The target is 8-oxo-dGTP diphosphatase from Myxococcia.

Target sequence: MRAVSEATLVVVGLVAHGDDRDGAPTWVVTRRGEDTHLPGAWELPGGKVEPGEQPEQALARELHEELGVTLESAAPITFSWHAYPERTVLILFYAVGLSHESPPPTARVAKELRLLNREELLKLEMPPANAPFMRWLENQLP
Starting binder, the first template: MTEKELRKIVRKMLKEMMEGEKTFGAPIINDPRLLRALAKAIAMSSGKIKTDEDLEKVKEIIIEEYKKMQ

Predicted structure:
């Protein structure tokens, strides 16, 4: 058995912000412009971990850049090890709490931002690499 | 948990990651220390795992980082 691959480390956040009309928690998703108007183009905010960064540092940096928010807490949820033909990606999923003093999230990089509850998140068509996160979400109580 | 038990868990996890289906992941992680150790090991290798020697190095890093969190 041989691992002949290059792996990229990515962090993403399930960023809690607001509630829906029934008081259920909502979370931030974003959509980049190149996939506008397509189902499944929505994603969790985050990005690559840079050399010398810890994963939580990278997550805070990426969320500030993309959403303008200040991360206060990040709790690990799960991970995905996903093989592409030319590279493998390790995605770390975190449950994110924002600082009470944080500005509200805005789409600073992505074309659009939405706040979705659990049922709405489950309906998204996310890339296959997100399957472990979606399975985790399915197992959470409504 | 004994070091022997930890090494068995890490060996199985790495085997599934390298030889398993295209996408592998645990739906729920009950031990955040193992997830952090995995992440650090991958970061320290710069994501380059090419040989059995590389894989053994990644395994040892996971073990050492996990033990530091005890």
């Amino acid at each position: 058995m041989r691992a002949v691959s290059e792996a990229t480390l990515v962090v993403v956040g399930l960023v809690a912000h607001g509630d829906d009309r029934d008081g259920a928690p909502t979370w931030v998703v974003t959509r980049r412009g190149e996939d506008t108007h397509l189902p499944g183009a929505w994603e969790l905010p985050g990005g690559k971990v840079e050399p010398g960064e810890q994963p939580e540092q990278a997550l805070a940096r990426e969320l500030h850049e993309e959403l303008g928010v200040t991360l206060e807490s990040a709790a690990p949820i799960t991970f995905s090890w996903h093989a592409y033909p030319e590279r493998t990606v390790l995605i770390l999923f975190y449950a994110v709490g924002l600082s009470h003093e944080s500005p509200p999230p805005t789409a600073r990089v992505a074309k659009e931002l939405r706040l979705l509850n659990r049922e709405e998140l489950l309906k998204l068509e996310m890339p296959p690499a997100n399957a472990p996160f979606m399975r985790w979400l399915e197992n959470q109580l409504p | 948990m004994t070091e022997k038990e930890l090494r068995k868990i890490v060996r199985k996890m790495l085997k599934e990651m390298m030889e398993g289906e295209k996408t592998f992941g645990a739906p729920i992680i009950n031990d955040p220390r193992l997830l952090r150790a995995l992440a650090k090991a991958i970061a320290m290798s710069s994501g380059k795992i090419k040989t059995d020697e590389d894989l053994e190095k990644v395994k040892e890093i996971i073990i050492e980082e996990y033990k530091k969190m005890q």

Every structure and every binding outcome described here is computed, not measured.

What happens when binder residues F24 and G47, both in loops, are changed together as F24L/G47A? In the template, F24 lies against target F79 and its backbone hydrogen-bonds with the backbone of target W81, while G47 makes a backbone-to-backbone hydrogen bond with target A7. The double mutant is predicted to bind more weakly, so the template is unchanged. The model gives no reliable placement for L24 or A47, so their new contacts are unknown. One plausible reason is that leucine, lacking an aromatic ring, is a poorer partner for F79, but the pair cannot be separated.

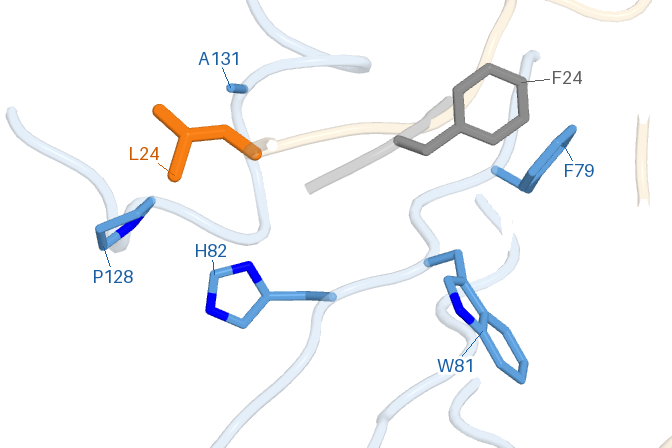
Close-up of F24L laid onto the earlier design's pose, with the old side chain gray, the new one orange, and target residues F79, W81, H82, P128 and A131 blue. Throughout, dashed lines are the polar contacts of just the one model drawn; a bond that most other predictions lack is treated as absent in the text.

How does the second helix of the binder respond to L38R/A43E? L38 rests on target F79, and A43 has no steady partner on the target. Predicted affinity is much lower, and the template stays. Neither new side chain is placed with confidence. The likely trouble is charge: R38 puts a positive group where a greasy one met an aromatic ring. E43 adds a charge too, and its share of the loss is unknown.

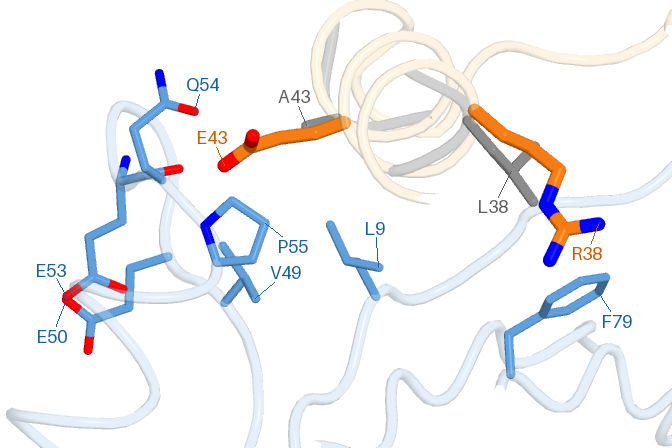
Close-up of A43E and L38R laid onto the earlier design's pose, with target residues L9, V49, E50, E53, Q54, P55 and F79.

Does P27A/R36K keep what the template has? P27, in a loop, only grazes target T78. R36, on the second helix, forms a salt bridge with target E56. This mutant ranks lower, and its replacements are not carried forward. No dependable contacts are available for A27 or K36. Lysine keeps the positive charge, so loss of charge is not the explanation; perhaps arginine's larger, flatter charged group suits E56 better, or perhaps the loop misses its proline.

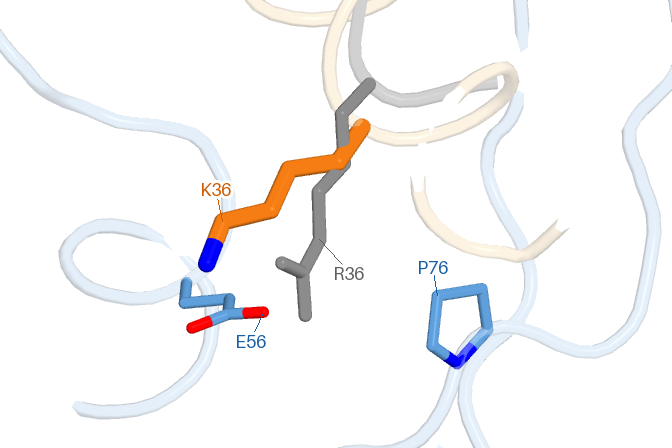
Close-up of R36K beside target residues E56 and P76.

What about K22H/L35F, one replacement in a loop and one on the second helix? K22 pairs backbone to backbone with target A83, and L35 sits against target P76, F79 and L92. The mutant is predicted to bind more tightly and becomes the template. The binder shifts on the target. The side chain of H22 hydrogen-bonds to the backbone of F79 and touches F79 and P132, while F35 reaches P76, T78, F79, L92 and Y94. Elsewhere I42 gains L9, but T23 loses its hydrogen bond to H82, and F24 loses both F79 and its backbone bond with W81. A large aromatic side chain probably suits this greasy, partly aromatic patch, though H22 may share the credit.

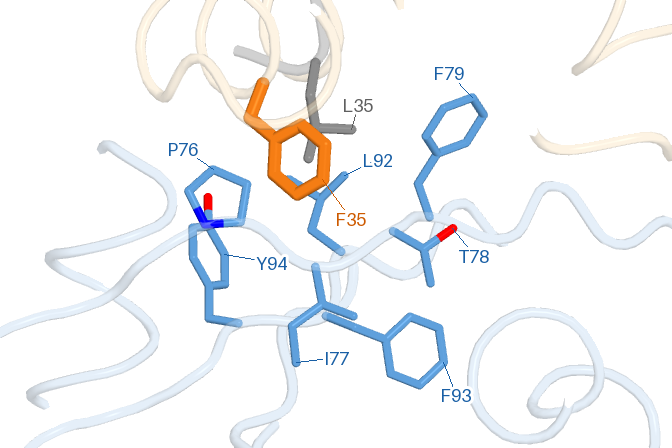
Close-up of L35F, with target residues P76, I77, T78, F79, L92, F93 and Y94.

Can the second helix tolerate R36K/L38A in the new template? R36 still holds target E56, by contact and by salt bridge, and L38 now touches both F79 and L90 of the target. The replacements are predicted to be very harmful together, and the template stands. The modelled position of the mutant is too uncertain to read contacts from. Alanine is much smaller than leucine, so it probably gives up greasy contact with F79 and L90; how much K36 adds is unclear.

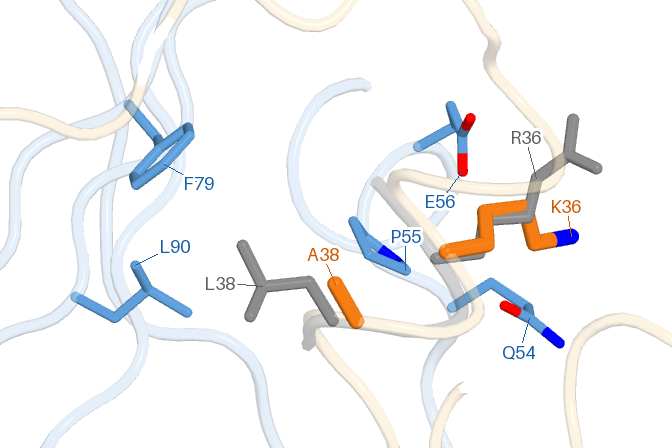
Close-up of R36K and L38A laid onto the earlier design's pose, with target residues Q54, P55, E56, F79 and L90.

Suppose the replacements are I29L/F35T. In the template, loop residue I29 has only slight contact with target P76, whereas F35 covers P76, T78, F79, L92 and Y94. Is the pair tolerated? The mutant ranks far lower, and the template remains. Neither L29 nor T35 has a trustworthy placement. Threonine is small and polar, a poor stand-in for phenylalanine on a greasy surface, which makes T35 the likelier culprit, although the mutant does not isolate it.

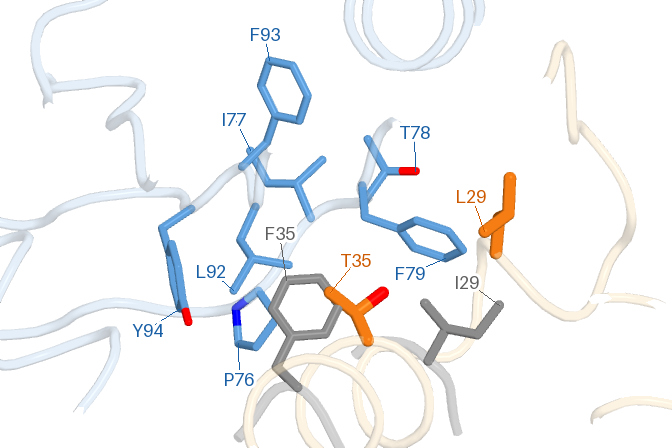
Close-up of F35T and I29L, with target residues P76, I77, T78, F79, L92, F93 and Y94.

Would bulky aromatic side chains help in the loops, as P27Y/K50F? P27 has no steady contact with the target here, and K50 has only a light one with target V4. Predicted affinity falls a long way, and the template does not change. The model cannot place Y27 or F50 with any certainty. Losing proline, which restricts the backbone, may disturb the loop, but that is only a guess, and F50 may be to blame instead.

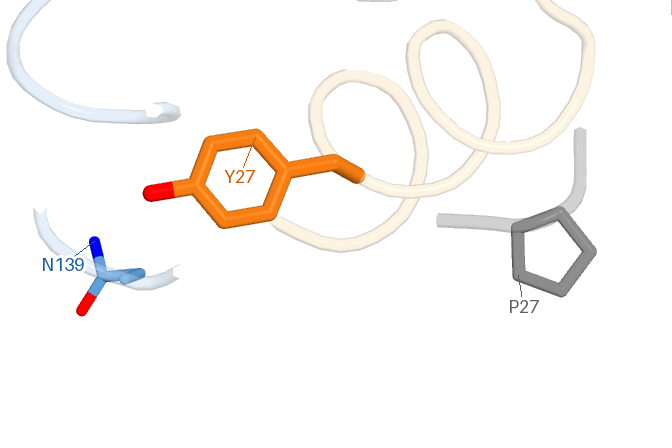
Close-up of P27Y laid onto the earlier design's pose, with target residue N139.

What does I29A do on its own? The old isoleucine has just a marginal contact with target P76. This single replacement is predicted to be harmful, and the template is kept. A29 makes equally marginal contacts, now with target I77 and T78. Alanine offers less greasy surface than isoleucine, which may matter a little, but such faint contacts do not really explain the result.

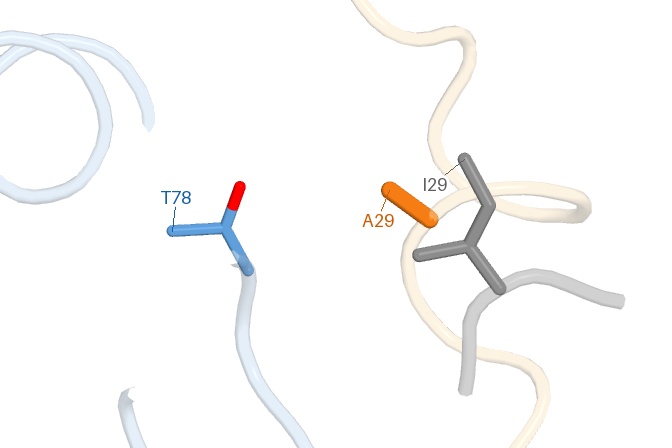
Close-up of I29A beside target residue T78.

And D31N, a replacement that removes a negative charge while barely changing size? D31, in the loop leading into the second helix, scarcely meets target P76. Even so, the mutant is predicted to bind much more weakly, leaving the template as it was. N31 has the same faint contact with P76. The differences lie elsewhere: H22 loses P132, L38 loses L90 and I42 loses L9, while T23 gains P132 and F24 gains F79. The lost charge may matter within the binder itself, but the local contacts do not say how.

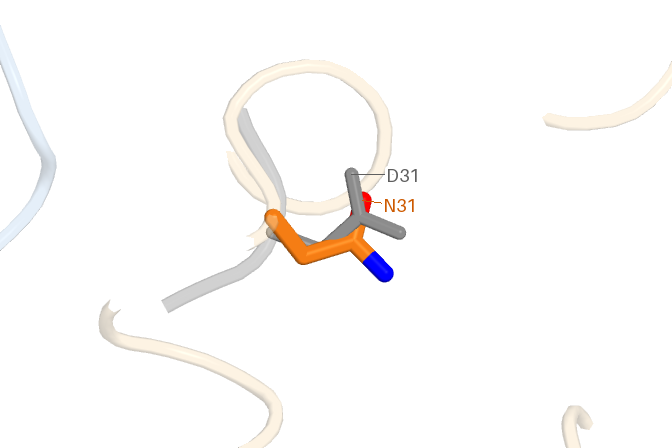
Close-up of D31N, where no target residue is close enough to be drawn.

Now take A43Q alone. A43, on the second helix, has only a slight contact with target L9. Does a longer, uncharged polar side chain help? It is predicted to be helpful, and this mutant is the new template. Q43 rests firmly against L9, and neighboring A39 gains both L9 and P55, while I42 gives up L9. The extra length probably lets glutamine reach L9 where alanine falls short, without bringing in a charge.

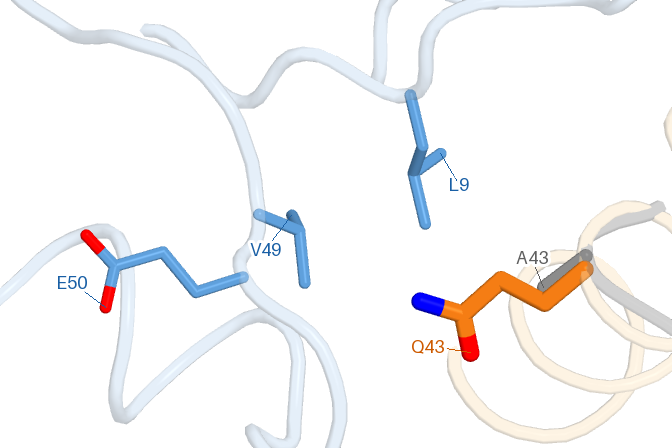
Close-up of A43Q, with target residues L9, V49 and E50.

Can polar contacts replace greasy ones in I42Q/K48M? I42 lies on target W81 and L90, and K48, in the loop after the helix, has no steady partner. The mutant ranks lower despite its new bonds, so the template holds. Q42 keeps W81 and L90, adds A7, and hydrogen-bonds to T88 and to the backbone of T8. M48 lightly meets Y84, P85 and T88. But the binder shifts, M17 loses F79, and H22 loses its contact with F79 and its bond to that residue's backbone. A polar side chain in a greasy spot probably costs more than those hydrogen bonds return, though M48 may contribute.

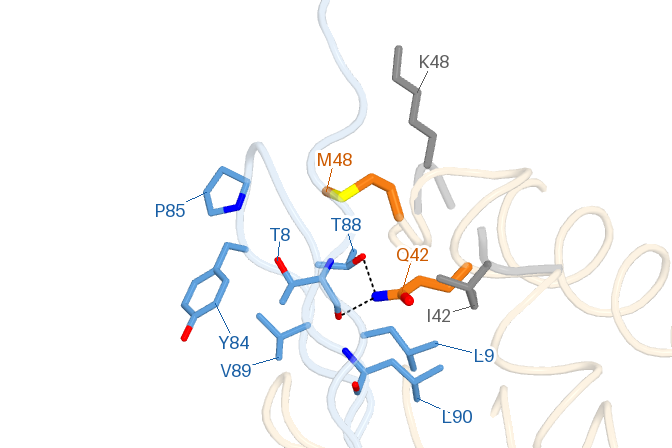
Close-up of I42Q and K48M, with target residues T8, L9, Y84, P85, T88, V89 and L90.

How does the triple mutant F24D/I29A/S45T fare? In the current template, none of the three old residues, two in loops and one near the end of the second helix, has a steady contact with the target. Predicted affinity is higher, and all three replacements enter the template. D24 comes only lightly near N139, A29 lightly near P76, and T45 still meets nothing. K48 and K50 both gain V4. Since F24 and I29 have no steady contact to lose, trimming greasy surface there may cost little, but nothing shows which replacement helps. I29A alone was predicted to be harmful in an earlier template, so its effect may depend on its surroundings.

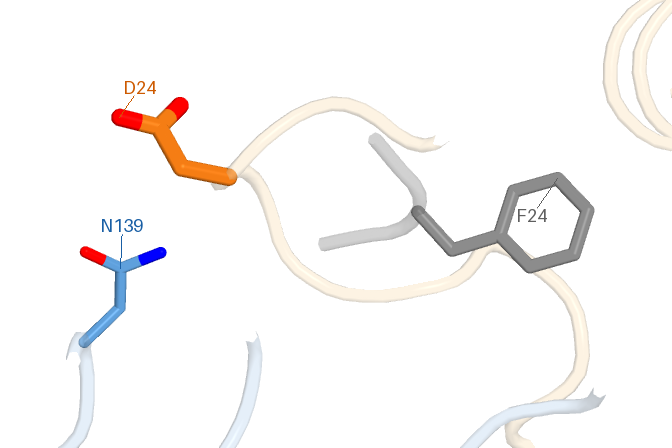
Close-up of F24D, with the old binder laid onto the new pose and target residue N139 shown.

What follows from H22P/F35I/K50D? H22 touches target F79 and P132, F35 spans P76, T78, F79, L92 and Y94, and K50 touches V4. The mutant is predicted to bind more weakly, and none of it is kept. P22 has only a slight contact with R135, D50 has no steady one, and K48 also loses V4. I35 keeps P76, F79 and L92 but loses T78 and Y94, while L38 gains F79. Isoleucine is greasy but smaller and not aromatic, which probably accounts for part of the loss.

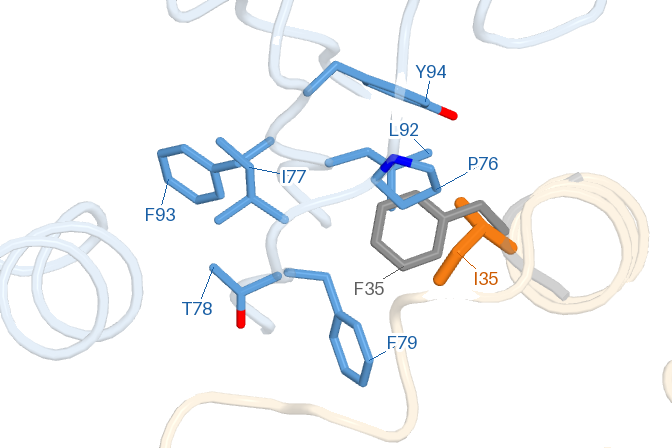
Close-up of F35I, with target residues P76, I77, T78, F79, L92, F93 and Y94.

Is M17L/P27R/G47E any gentler? M17, on the first helix, sits against target F79 and W81; P27 has no steady contact; G47 lightly meets A7 and W81. The outcome is a much lower predicted affinity, with the template untouched. L17 keeps both F79 and W81, so its contacts do not point to it as the cause. R27 and E47 find no steady partner, and K48 and K50 both lose V4. Glycine has no side chain, so a large charged one at position 47 may disrupt the loop, but R27 is an equally open suspect.

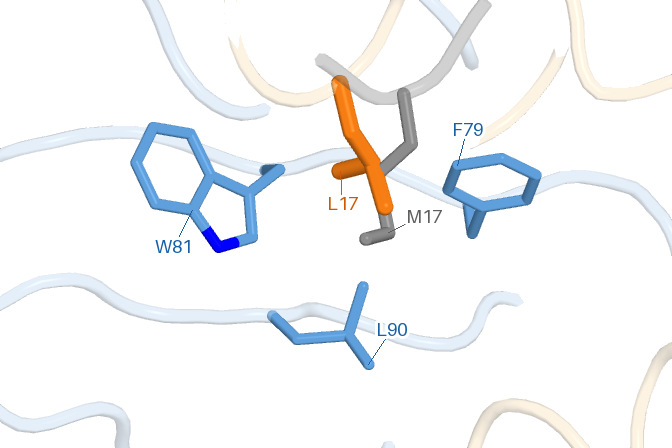
Close-up of M17L, with target residues F79, W81 and L90.

What if S46, in the loop just after the second helix, becomes glycine? S46 touches target E6 and makes a backbone-to-backbone hydrogen bond with A7. S46G is predicted to be harmless, with affinity about the same, so the template is retained. G46 bonds backbone to backbone with both E6 and A7, although K48 and K50 lose V4. It seems that the backbone matters more here than the serine side chain, and that the V4 contacts add little.

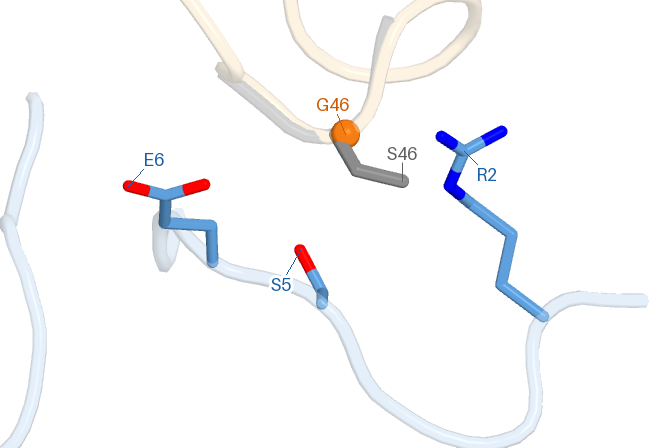
Close-up of S46G, with target residues R2, S5 and E6.

Finally, consider N30D/F35Q/I42L. N30 only brushes target P76, F35 covers its usual five residues (P76, T78, F79, L92 and Y94), and I42 lies on W81 and L90. Does the combination hold? It is predicted to bind much more weakly, and the template survives. D30 has no steady contact. Q35 keeps P76, L92 and Y94 and hydrogen-bonds to Y94 and to the backbone of T78, but loses its contact with F79. L42 keeps both partners, yet Q43 loses L9 and S46 loses its backbone bond with A7. Swapping an aromatic side chain for a polar one is the likeliest cause, though the other two replacements are not cleared.

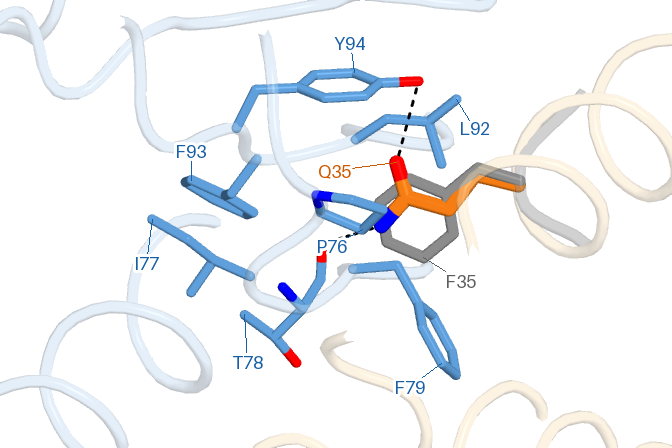
Close-up of F35Q, with target residues P76, I77, T78, F79, L92, F93 and Y94.

The best design is therefore the template that carries K22H, F24D, I29A, L35F, A43Q and S45T, and it is predicted to bind far more tightly than the starting binder.

Best design: MTEKELRKIVRKMLKEMMEGEHTDGAPIANDPRLFRALAKAIQMTSGKIKTDEDLEKVKEIIIEEYKKMQ

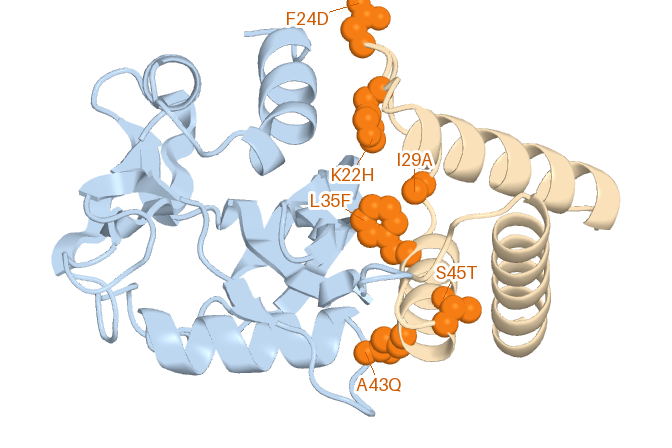
The whole final complex, with the target pale blue, the binder pale orange, and the side chains that differ from the start shown as orange spheres.

What does this target want from a binder? The predictions favor a second helix that presents a greasy face, with phenylalanine at position 35 against P76, T78, F79, L92 and Y94. Leucine, isoleucine, threonine and glutamine there all belong to lower-ranked designs, though always alongside other changes. Position 38 seems to want a leucine-sized greasy side chain, since arginine and alanine both appear in much weaker mutants. Position 42 favors isoleucine against W81 and L90; the glutamine and leucine mutants both rank lower, neither in isolation.

At the edge of that face, arginine at 36 is the safer choice for pairing with E56, as both lysine mutants lose predicted affinity. Glutamine at 43 has the clearest support, because it was tried alone and reaches L9.

In the loops, histidine at 22 can touch F79 and P132, proline at 27 and glycine at 47 are best left alone, and position 46 accepts serine or glycine. Aspartate at 31 deserves care despite its faint contact. Positions 24 and 29 accept aspartate and alanine in the best design, but only as part of a set.

Above all, the predictions advise against putting charged or polar side chains into the greasy patch around F79, even when they bring new hydrogen bonds.